The target is the ribonuclease P protein component from Peptoniphilaceae, in a chain that may be one domain of the whole protein.

Target sequence: MQEEEKVEKYFQRKLNIKDCYLKKNRDFQRVYSKKRTDGNKTFTLFYKKNGLDYKRVGFVITKKVAKAVWRNKIKRRLREIYRANFDVLKDGYDYVFVVKNQAIELEYKDLEKSFLHLAKRFEKNGKNSKVVN

Starting binder, a minibinder of 88 residues: MSLKEKINELWDKTEGMSPKEIMEEALKFVKENNLPSDKVESVQYVDENGNEDFSREAAFIALWLSAFGKPPPMFEYFYGDDDEEEEQ

Co-folded model of the target and the binder:
Amino acid sequence: MQEEEKVEKYFQRKLNIKDCYLKKNRDFQRVYSKKRTDGNKTFTLFYKKNGLDYKRVGFVITKKVAKAVWRNKIKRRLREIYRANFDVLKDGYDYVFVVKNQAIELEYKDLEKSFLHLAKRFEKNGKNSKVVN
Amino acid sequence: MSLKEKINELWDKTEGMSPKEIMEEALKFVKENNLPSDKVESVQYVDENGNEDFSREAAFIALWLSAFGKPPPMFEYFYGDDDEEEEQ
């Protein structure tokens, strides 16, 4: 293995998962590219190349539909699911998961299955996924 | 009525509509209000059956971006273990 690849992997090991989240409203806006979406019954996924060696994820849930208790429950579950399945999403992209109302009623294992379905479909279809228009 | 109030009314009107109906309402809205349509037109995805679909949440993100250049304030954005920053 080349020393340069070891150095790159070493720097990746220094990244905290906290660095792998979108944090600024501007970053969410950048990801809302008009041609980079995917989805399933639980989520709409926006994504965009970010020019970094790592991935970043952000989540969006509407305040109009769910009480704060339900929103906090979903937030905790999604953070746990992302952390537990960190390697499923490709590095080098920013992702925004827009949570659909149906997610509020799912059990944890079904929410995780739906996240994985979309993440694996994106990874698998990265060669064949085209930006429409 | 302000553009913000019109969008809030459209959000309420579209509750329970099919994805196709929501798309039609969003496209009608941008046309009637002389807003760019390209962001609304670009919010598409392929569902688990291979059909193109359109979500109400994504449509309203697109509407707000078209109207104001920023995401809707009615959506909560969250990340990481920094729950303290949201102050909810």

Every structure and every effect described here was computed, not measured: each effect rests on how a structure prediction model judged the interface.

## Mutant 1: E76Y and F78E

The starting binder was the first lead. Its predicted placement on the target was too uncertain for contacts to be read, so E76 and F78, both in the binder's third strand, had no reliable partners. E76Y replaced an acid with a large aromatic ring, and F78E replaced a ring with an acid. Binding to the target was examined for the E76Y and F78E variant, and the predicted result was a loss relative to the current lead, which stayed as it was. The placement remained uncertain. Losing a hydrophobic side chain at 78 may have hurt, but the two mutations were not separated.

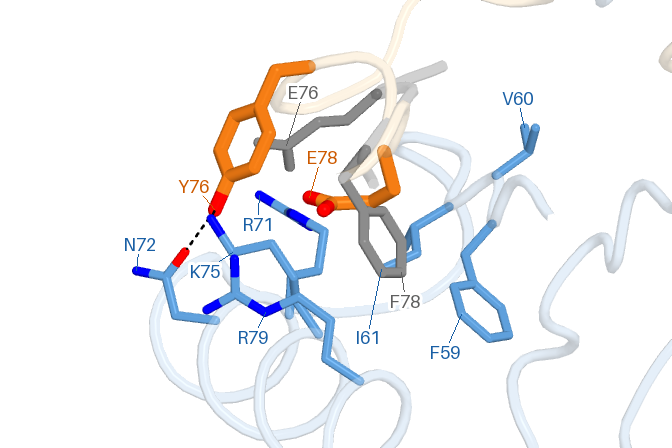
Close-up of E76Y and F78E, with the old side chains gray, the new ones orange and the target's residues blue, including F59, I61, R71 and K75. Each close-up shows one of several predicted models, with close polar atoms joined by dashes; the discussion ignores those that don't recur across predictions.

## Mutant 2: R56D

R56 sits in the binder's fourth helix, and its contacts in the lead were unresolved. R56D reversed its charge. R56D in the binder was predicted to be likely on par with the current lead, and it was not carried forward. No contacts could be read for D56 either. The parity suggests that charge at this position mattered little, at least in this uncertain pose.

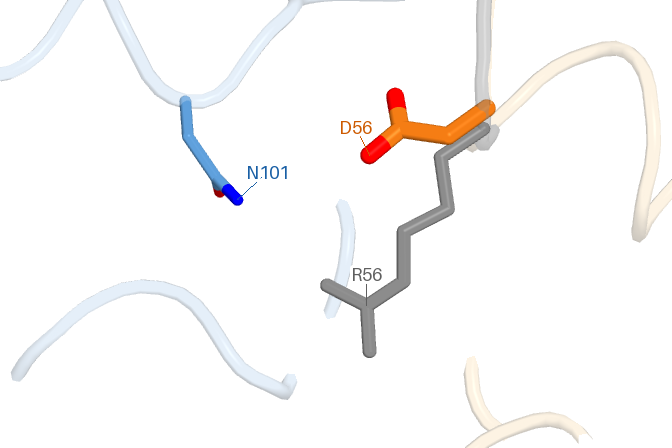
Close-up of R56D, with the target's N101 drawn.

## Mutant 3: E57R, A58I and L65Q

All three positions lie in helix 4, and none had a readable contact in the lead. E57R swapped an acid for a base, A58I added hydrophobic bulk, and L65Q made a hydrophobic position polar. Computationally, the binder carrying E57R, A58I and L65Q bound unfavorably compared with the current lead, which was kept. The new side chains had no dependable contacts. The target is rich in lysine and arginine, so a new arginine at 57 may have been unwelcome, though any of the three could be responsible.

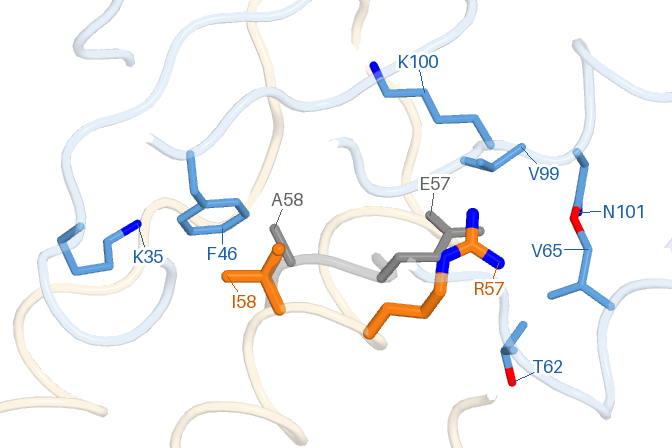
Close-up of E57R and A58I, with the target's K35, F46, K100 and N101 among the residues drawn.

## Mutant 4: G69Y and F78N

G69 is in the loop after helix 4, and F78 is in strand 3; the contacts of both were still unresolved. G69Y gave a bare glycine a bulky aromatic side chain, while F78N replaced a ring with a small polar group. The G69Y and F78N variant looked like a worse binder than the current lead in the prediction, and the lead did not change. The pose gave no contacts to explain this. Polarity at 78 is again a possible cause, but G69Y came with it.

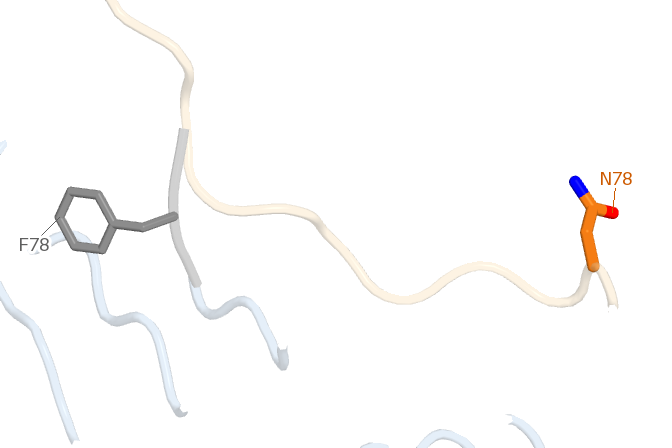
Close-up of F78N, with the old binder laid onto the new pose and no target residue close enough to be drawn.

## Mutant 5: Y45H and E57R

Y45 is in the binder's first strand and E57 in helix 4, neither with a readable partner. Y45H exchanged a phenol ring for a smaller imidazole, and E57R again reversed a charge. Binding to the target was examined for the Y45H and E57R variant, and the predicted result was a loss relative to the current lead, which remained in place. No contacts were resolved afterward. An arginine facing a basic target is a plausible liability, but Y45H may have contributed.

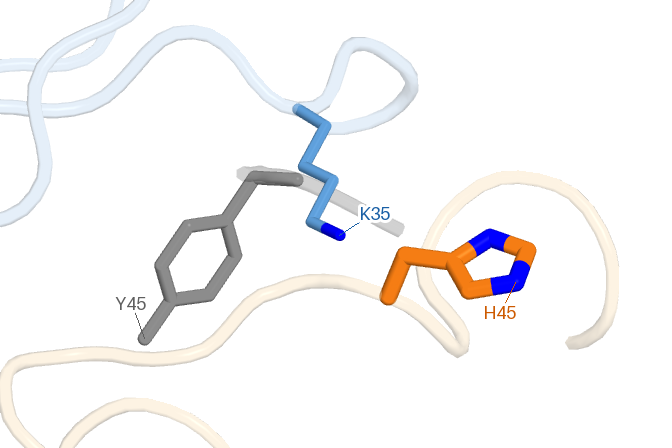
Close-up of Y45H, with the old binder laid onto the new pose and the target's K35 drawn.

## Mutant 6: L65M

L65, in helix 4, had no readable contact in the lead. L65M kept the position hydrophobic and changed mainly its shape and flexibility. L65M in the binder was predicted to be likely on par with the current lead, and leucine was retained. M65 showed no dependable contact. The close similarity of the two side chains probably accounts for the small effect.

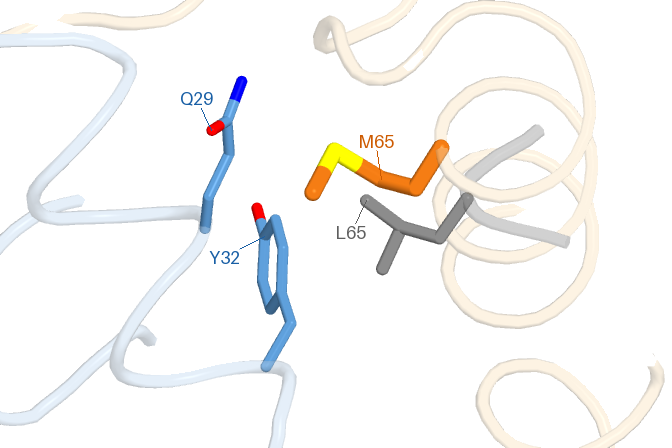
Close-up of L65M, with the target's Q29 and Y32 drawn.

## Mutant 7: I61M, E76D and D82R

I61 is in helix 4, E76 in strand 3 and D82 in the loop near the binder's C-terminal end, all without resolved contacts. I61M preserved hydrophobicity, E76D shortened an acid, and D82R turned an acid into a base. Computationally, the binder carrying I61M, E76D and D82R bound unfavorably compared with the current lead, which was left unchanged. The pose was still unclear. Reversing the charge at 82 may have cost attraction to the basic target, but the trial did not isolate it.

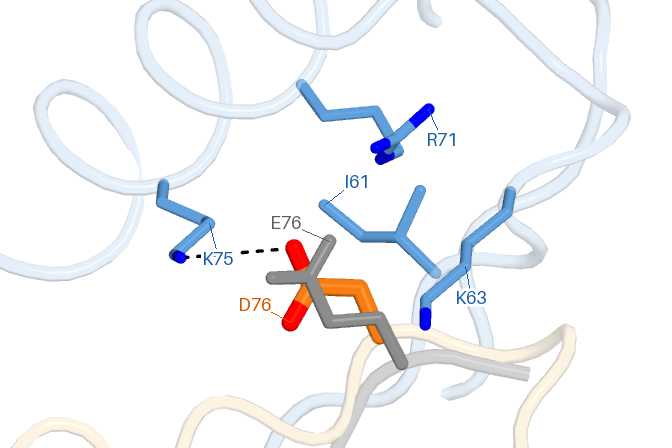
Close-up of E76D, with the target's I61, K63, R71 and K75 drawn.

## Mutant 8: E76P

E76 was tested alone this time, its strand 3 contacts still unresolved. E76P removed the charge and introduced a rigid ring joined to the backbone. The E76P variant looked like a worse binder than the current lead in the prediction, so glutamate stayed. No contacts could be read for P76. Proline fits poorly into regular strand pairing, which is a likely reason for the loss.

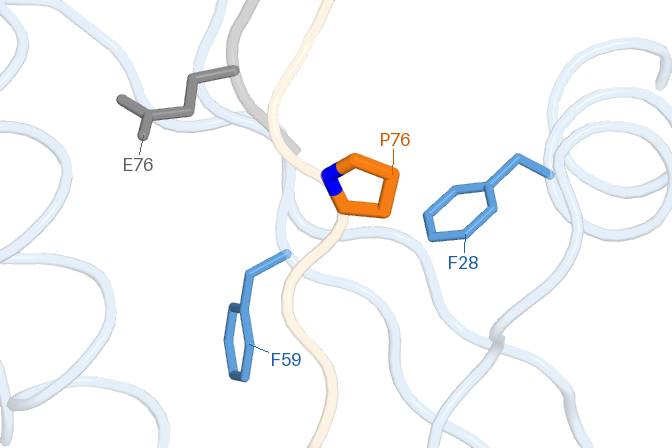
Close-up of E76P, with the old binder laid onto the new pose and the target's F28 and F59 drawn.

## Mutant 9: E48A, S55P and L65F

E48 and S55 are in loops, and L65 is in helix 4; none had a readable partner. E48A removed a charge, S55P stiffened the backbone, and L65F put a ring in place of leucine. Binding to the target was examined for the E48A, S55P and L65F variant, and the predicted result was a loss relative to the current lead, which was kept. With no contacts resolved and three mutations made together, the cause could not be assigned.

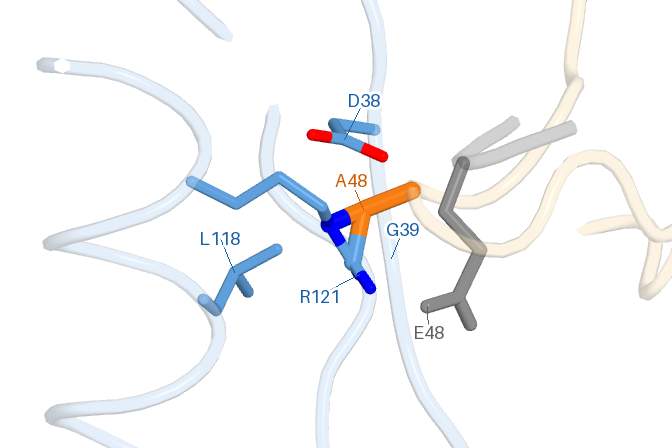
Close-up of E48A, with the old binder laid onto the new pose and the target's D38, G39, L118 and R121 drawn.

## Mutant 10: M74I

M74 lies in the loop just before strand 3, and its contacts were unresolved. M74I exchanged a flexible hydrophobic side chain for a branched one. M74I in the binder was predicted to be likely on par with the current lead, and methionine stayed. I74 had no readable contact. Hydrophobicity was preserved, which may be why little changed.

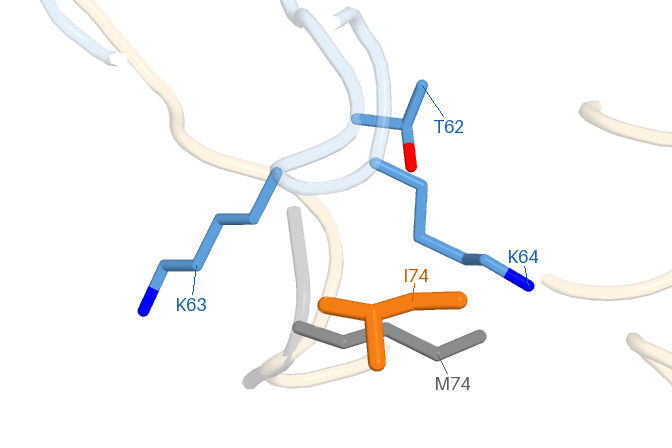
Close-up of M74I, with the target's T62, K63 and K64 drawn.

## Mutant 11: A62M, E76V and E84D

A62 is in helix 4, E76 in strand 3 and E84 in the C-terminal loop. None had a resolved contact in the lead. A62M added a long hydrophobic side chain, E76V replaced an acid with a small branched hydrophobic one, and E84D shortened an acid. Computationally, the binder carrying A62M, E76V and E84D bound favorably compared with the current lead, and all three mutations were carried forward.

Contacts could now be read. M62 lay against the target's Y32 and F46. V76 paired backbone to backbone with I61 and rested against K63 and R71, while D84 made only marginal contact with K75. Methionine's hydrophobic reach suits two aromatic neighbors, but the gain belongs to the three mutations jointly.

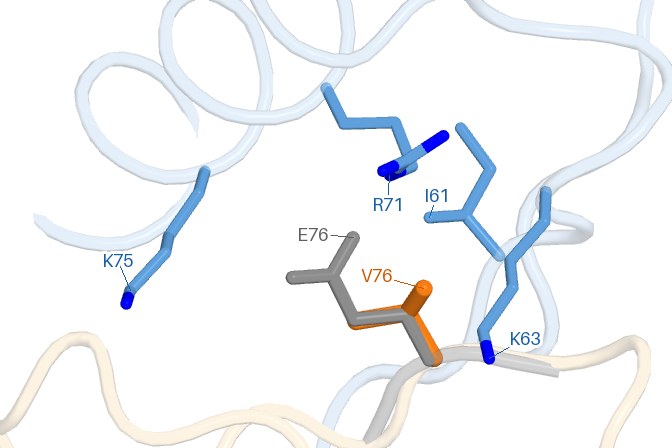
Close-up of E76V, with the target's I61, K63, R71 and K75 drawn.

## Mutant 12: F78I

In the new lead, F78 paired backbone to backbone with the target's F59, and its side chain touched F59, I61 and K75. F78I kept the position hydrophobic but made it smaller. The F78I variant looked like a better binder than the current lead in the prediction, and I78 was carried forward.

I78 kept the backbone pairing and the contacts with F59 and K75, but not the one with I61. Elsewhere, the binder's S42 gained a backbone hydrogen bond to T37 and M74 reached K64, while D12 lost a salt bridge with K64, Q44 a backbone hydrogen bond to T37, and S55 its contact with T44. Isoleucine's branched shape is well suited to strands, which may have helped; the mixed contacts do not prove it.

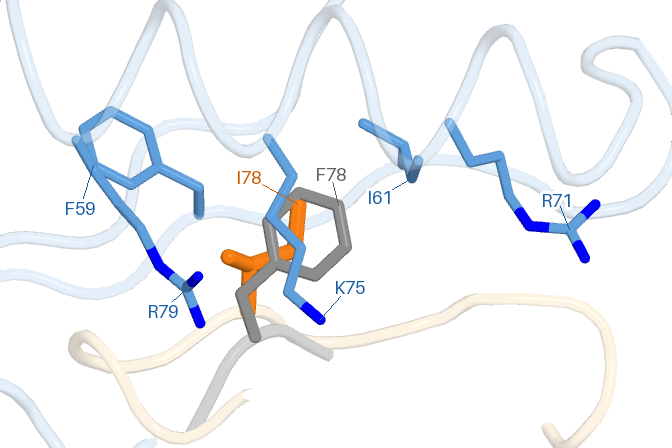
Close-up of F78I, with the target's F59, I61, R71, K75 and R79 drawn.

## Mutant 13: M62A, P71E and I78F

Here M62 touched Y32 and F46, the loop residue P71 touched N25, and I78 held F59 and K75. M62A cut a side chain short, P71E replaced proline with an acid, and I78F restored the ring. Binding to the target was examined for the M62A, P71E and I78F variant, and the predicted result was a loss relative to the current lead, which kept M62, P71 and I78.

A62 made no lasting contact, and E71 only grazed N25. F78 touched F59, I61 and K75 but lost its backbone pairing. S55 also lost K100, M74 lost K64, and D83 lost a salt bridge with K75. Alanine is probably too short to replace methionine's contacts, though the three effects remain entangled.

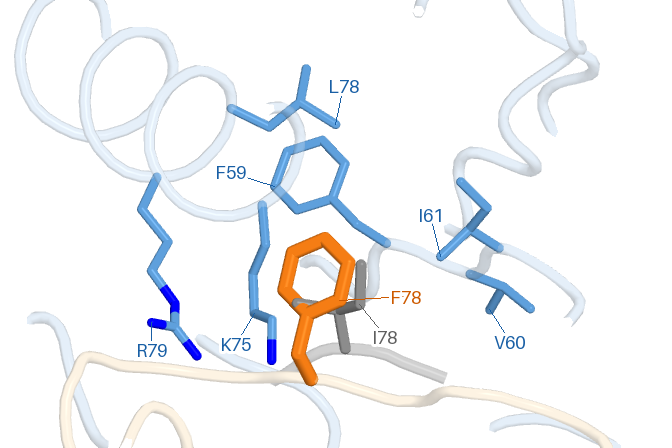
Close-up of I78F, with the target's F59, V60, I61, K75, L78 and R79 drawn.

## Mutant 14: D81E

D81, in the C-terminal loop, touched only the target's K18. D81E kept the negative charge and lengthened the side chain. D81E in the binder was predicted to be likely a better binder than the current lead, and E81 was carried forward. It touched K18 and Y21, hydrogen-bonded to Y21 and formed a salt bridge with R83; I78 also gained contact with R79. The extra length probably let the acid reach more partners.

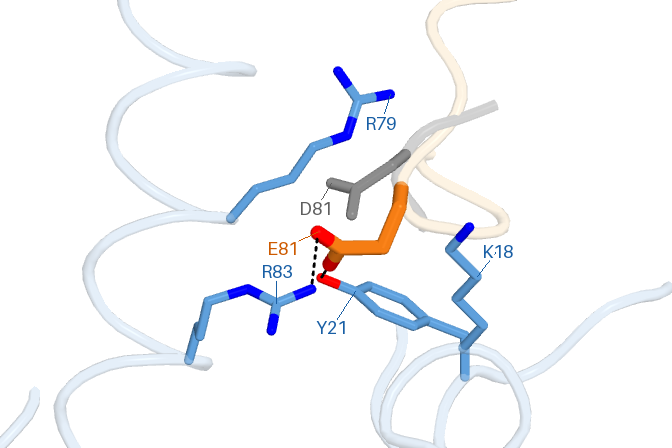
Close-up of D81E, with the target's K18, Y21, R79 and R83 drawn.

## Mutant 15: V30A and L65E

V30, in helix 2, had no steady contact with the target, whereas L65 touched Q29 and Y32. V30A trimmed a hydrophobic side chain, and L65E replaced one with an acid. Computationally, the binder carrying V30A and L65E bound favorably compared with the current lead, and both were carried forward.

A30 still had no target contact. E65 hydrogen-bonded to Q29 and stayed against Y32. E15 gained a salt bridge with K64, Y77 a hydrogen bond to Y32, and E85 contact with R71; W11 lost K64, Y45 lost T37, and E48 lost a hydrogen bond to H117. Glutamate's ability to hydrogen-bond with Q29 may have helped, but V30A was not tested apart from it.

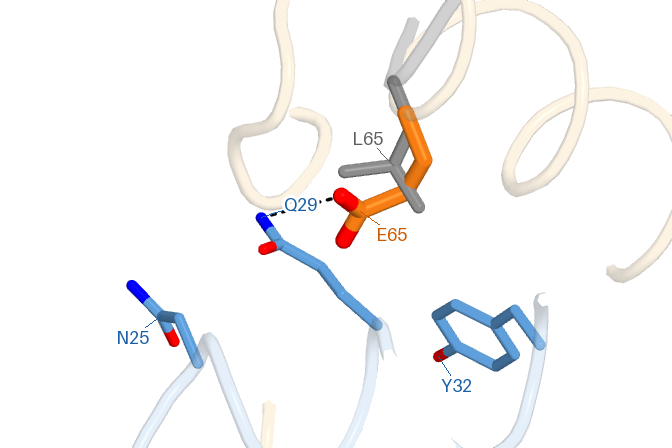
Close-up of L65E, with the target's N25, Q29 and Y32 drawn.

## Mutant 16: K39F

K39, in helix 3, made only a faint contact with the target's S33. K39F replaced its charge with an aromatic ring. The K39F variant looked like a worse binder than the current lead in the prediction, and lysine stayed. F39 found no steady partner. S55 gained T44 and D83 a salt bridge with R79, but E15 lost its salt bridge with K64, V43 lost F46, and E57 lost N101. A hydrophobic ring with nothing to rest against offers little, which may explain part of the loss.

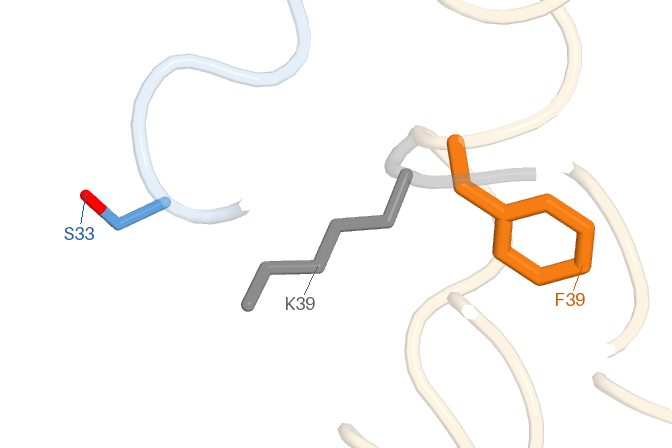
Close-up of K39F, with the target's S33 drawn.

## Mutant 17: E81L

E81 touched K18 and Y21, hydrogen-bonded to Y21, formed a salt bridge with R83 and made a backbone hydrogen bond to R79. E81L kept a similar bulk but removed the charge. Binding to the target was examined for the E81L variant, and the predicted result was a loss relative to the current lead, which retained E81. L81 kept only K18 and the backbone bond to R79. E57 also lost N101, and E85 lost its contact and salt bridge with R71. Leucine cannot pair with arginine through charge, a likely reason for the decline.

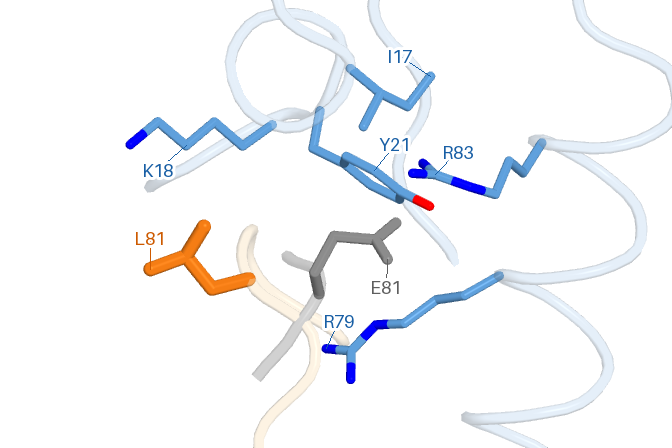
Close-up of E81L, with the target's I17, K18, Y21, R79 and R83 drawn.

## Mutant 18: E87W

E87, next to the binder's last residue, touched the target's V69. E87W exchanged an acid for a large aromatic side chain. E87W in the binder was predicted to be likely on par with the current lead, and glutamate was kept. W87 had no steady contact; D83 gained a salt bridge with R79, while E85 lost its contact and salt bridge with R71. These changes do not clearly explain the parity.

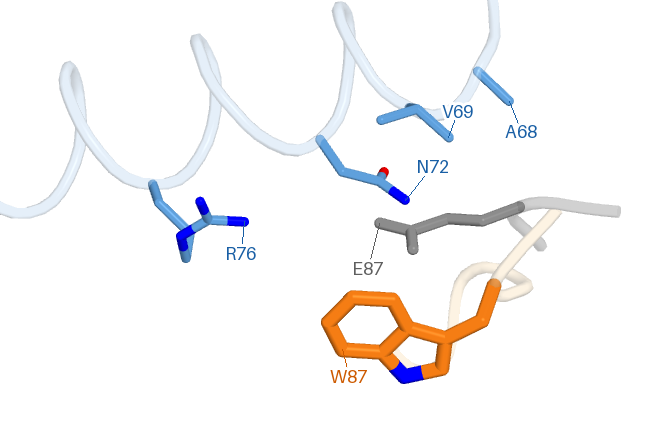
Close-up of E87W, with the target's A68, V69, N72 and R76 drawn.

## Mutant 19: F60M

F60, in helix 4, had no steady contact with the target. F60M replaced a rigid ring with a flexible hydrophobic chain. Computationally, the binder carrying F60M bound favorably compared with the current lead, and M60 was carried forward. M60 did not touch the target either. W11 gained T62 and N101, and S55 gained T44, while E85 lost contact with R71. Any benefit was therefore probably indirect, and the contacts do not show how it arose.

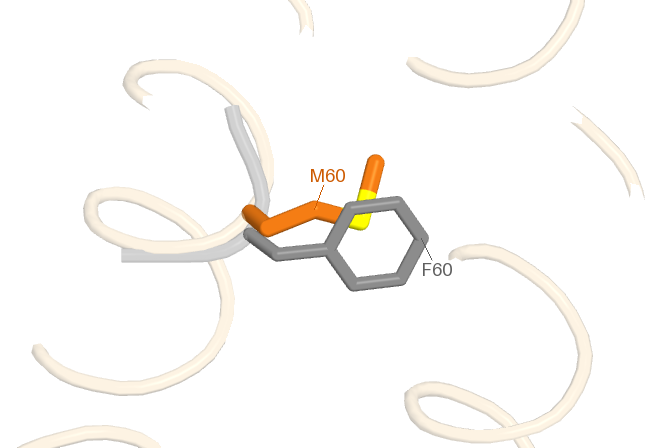
Close-up of F60M, with no target residue close enough to be drawn.

## The final design and what the target favors

The last lead was the best design overall, predicted to be far better than the starting binder and placed confidently on the target. It carried V30A, F60M, A62M, L65E, E76V, F78I, D81E and E84D.

Final binder sequence: MSLKEKINELWDKTEGMSPKEIMEEALKFAKENNLPSDKVESVQYVDENGNEDFSREAAMIMLWESAFGKPPPMFVYIYGEDDDEEEQ

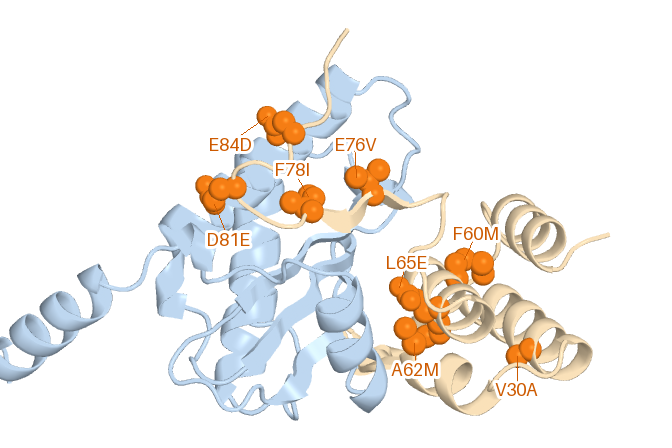
The whole final complex, with the target pale blue, the binder pale orange and the side chains that differ from the start shown as orange spheres.

The predictions favor a binder that combines a hydrophobic strand and helix with an acidic C-terminal loop. In strand 3, V76 and I78 pair through their backbones with the target's I61 and F59, and F75 and Y77 add contacts around V60. Position 78 favors a hydrophobic side chain: isoleucine improved on phenylalanine when tested alone, while both polar replacements came in poorer mutants that carried a second mutation. Proline at 76 is best avoided; valine there arrived in a better mutant, but with two companions.

On helix 4, I61 and M62 suit the hydrophobic surface around Y32, F46 and V98. Methionine at 62 appeared in a gain and alanine in a loss, each time with other mutations. Glutamate at 65 can serve Q29 while touching Y32, although its own share of the gain is unproven.

The C-terminal loop calls for acids facing lysines and arginines. Position 81 gives the clearest case: glutamate improved on aspartate, and leucine was worse, each tested alone. D82, D84 and E85 also form salt bridges with basic residues. Arginine at 57 or 82 appeared only in poorer mutants, always in company, so avoiding it is sensible but not settled. Phenylalanine at 39 is also disfavored. Positions 56, 74 and 87 tolerated the single changes tried, though the first two were tested before the pose was clear.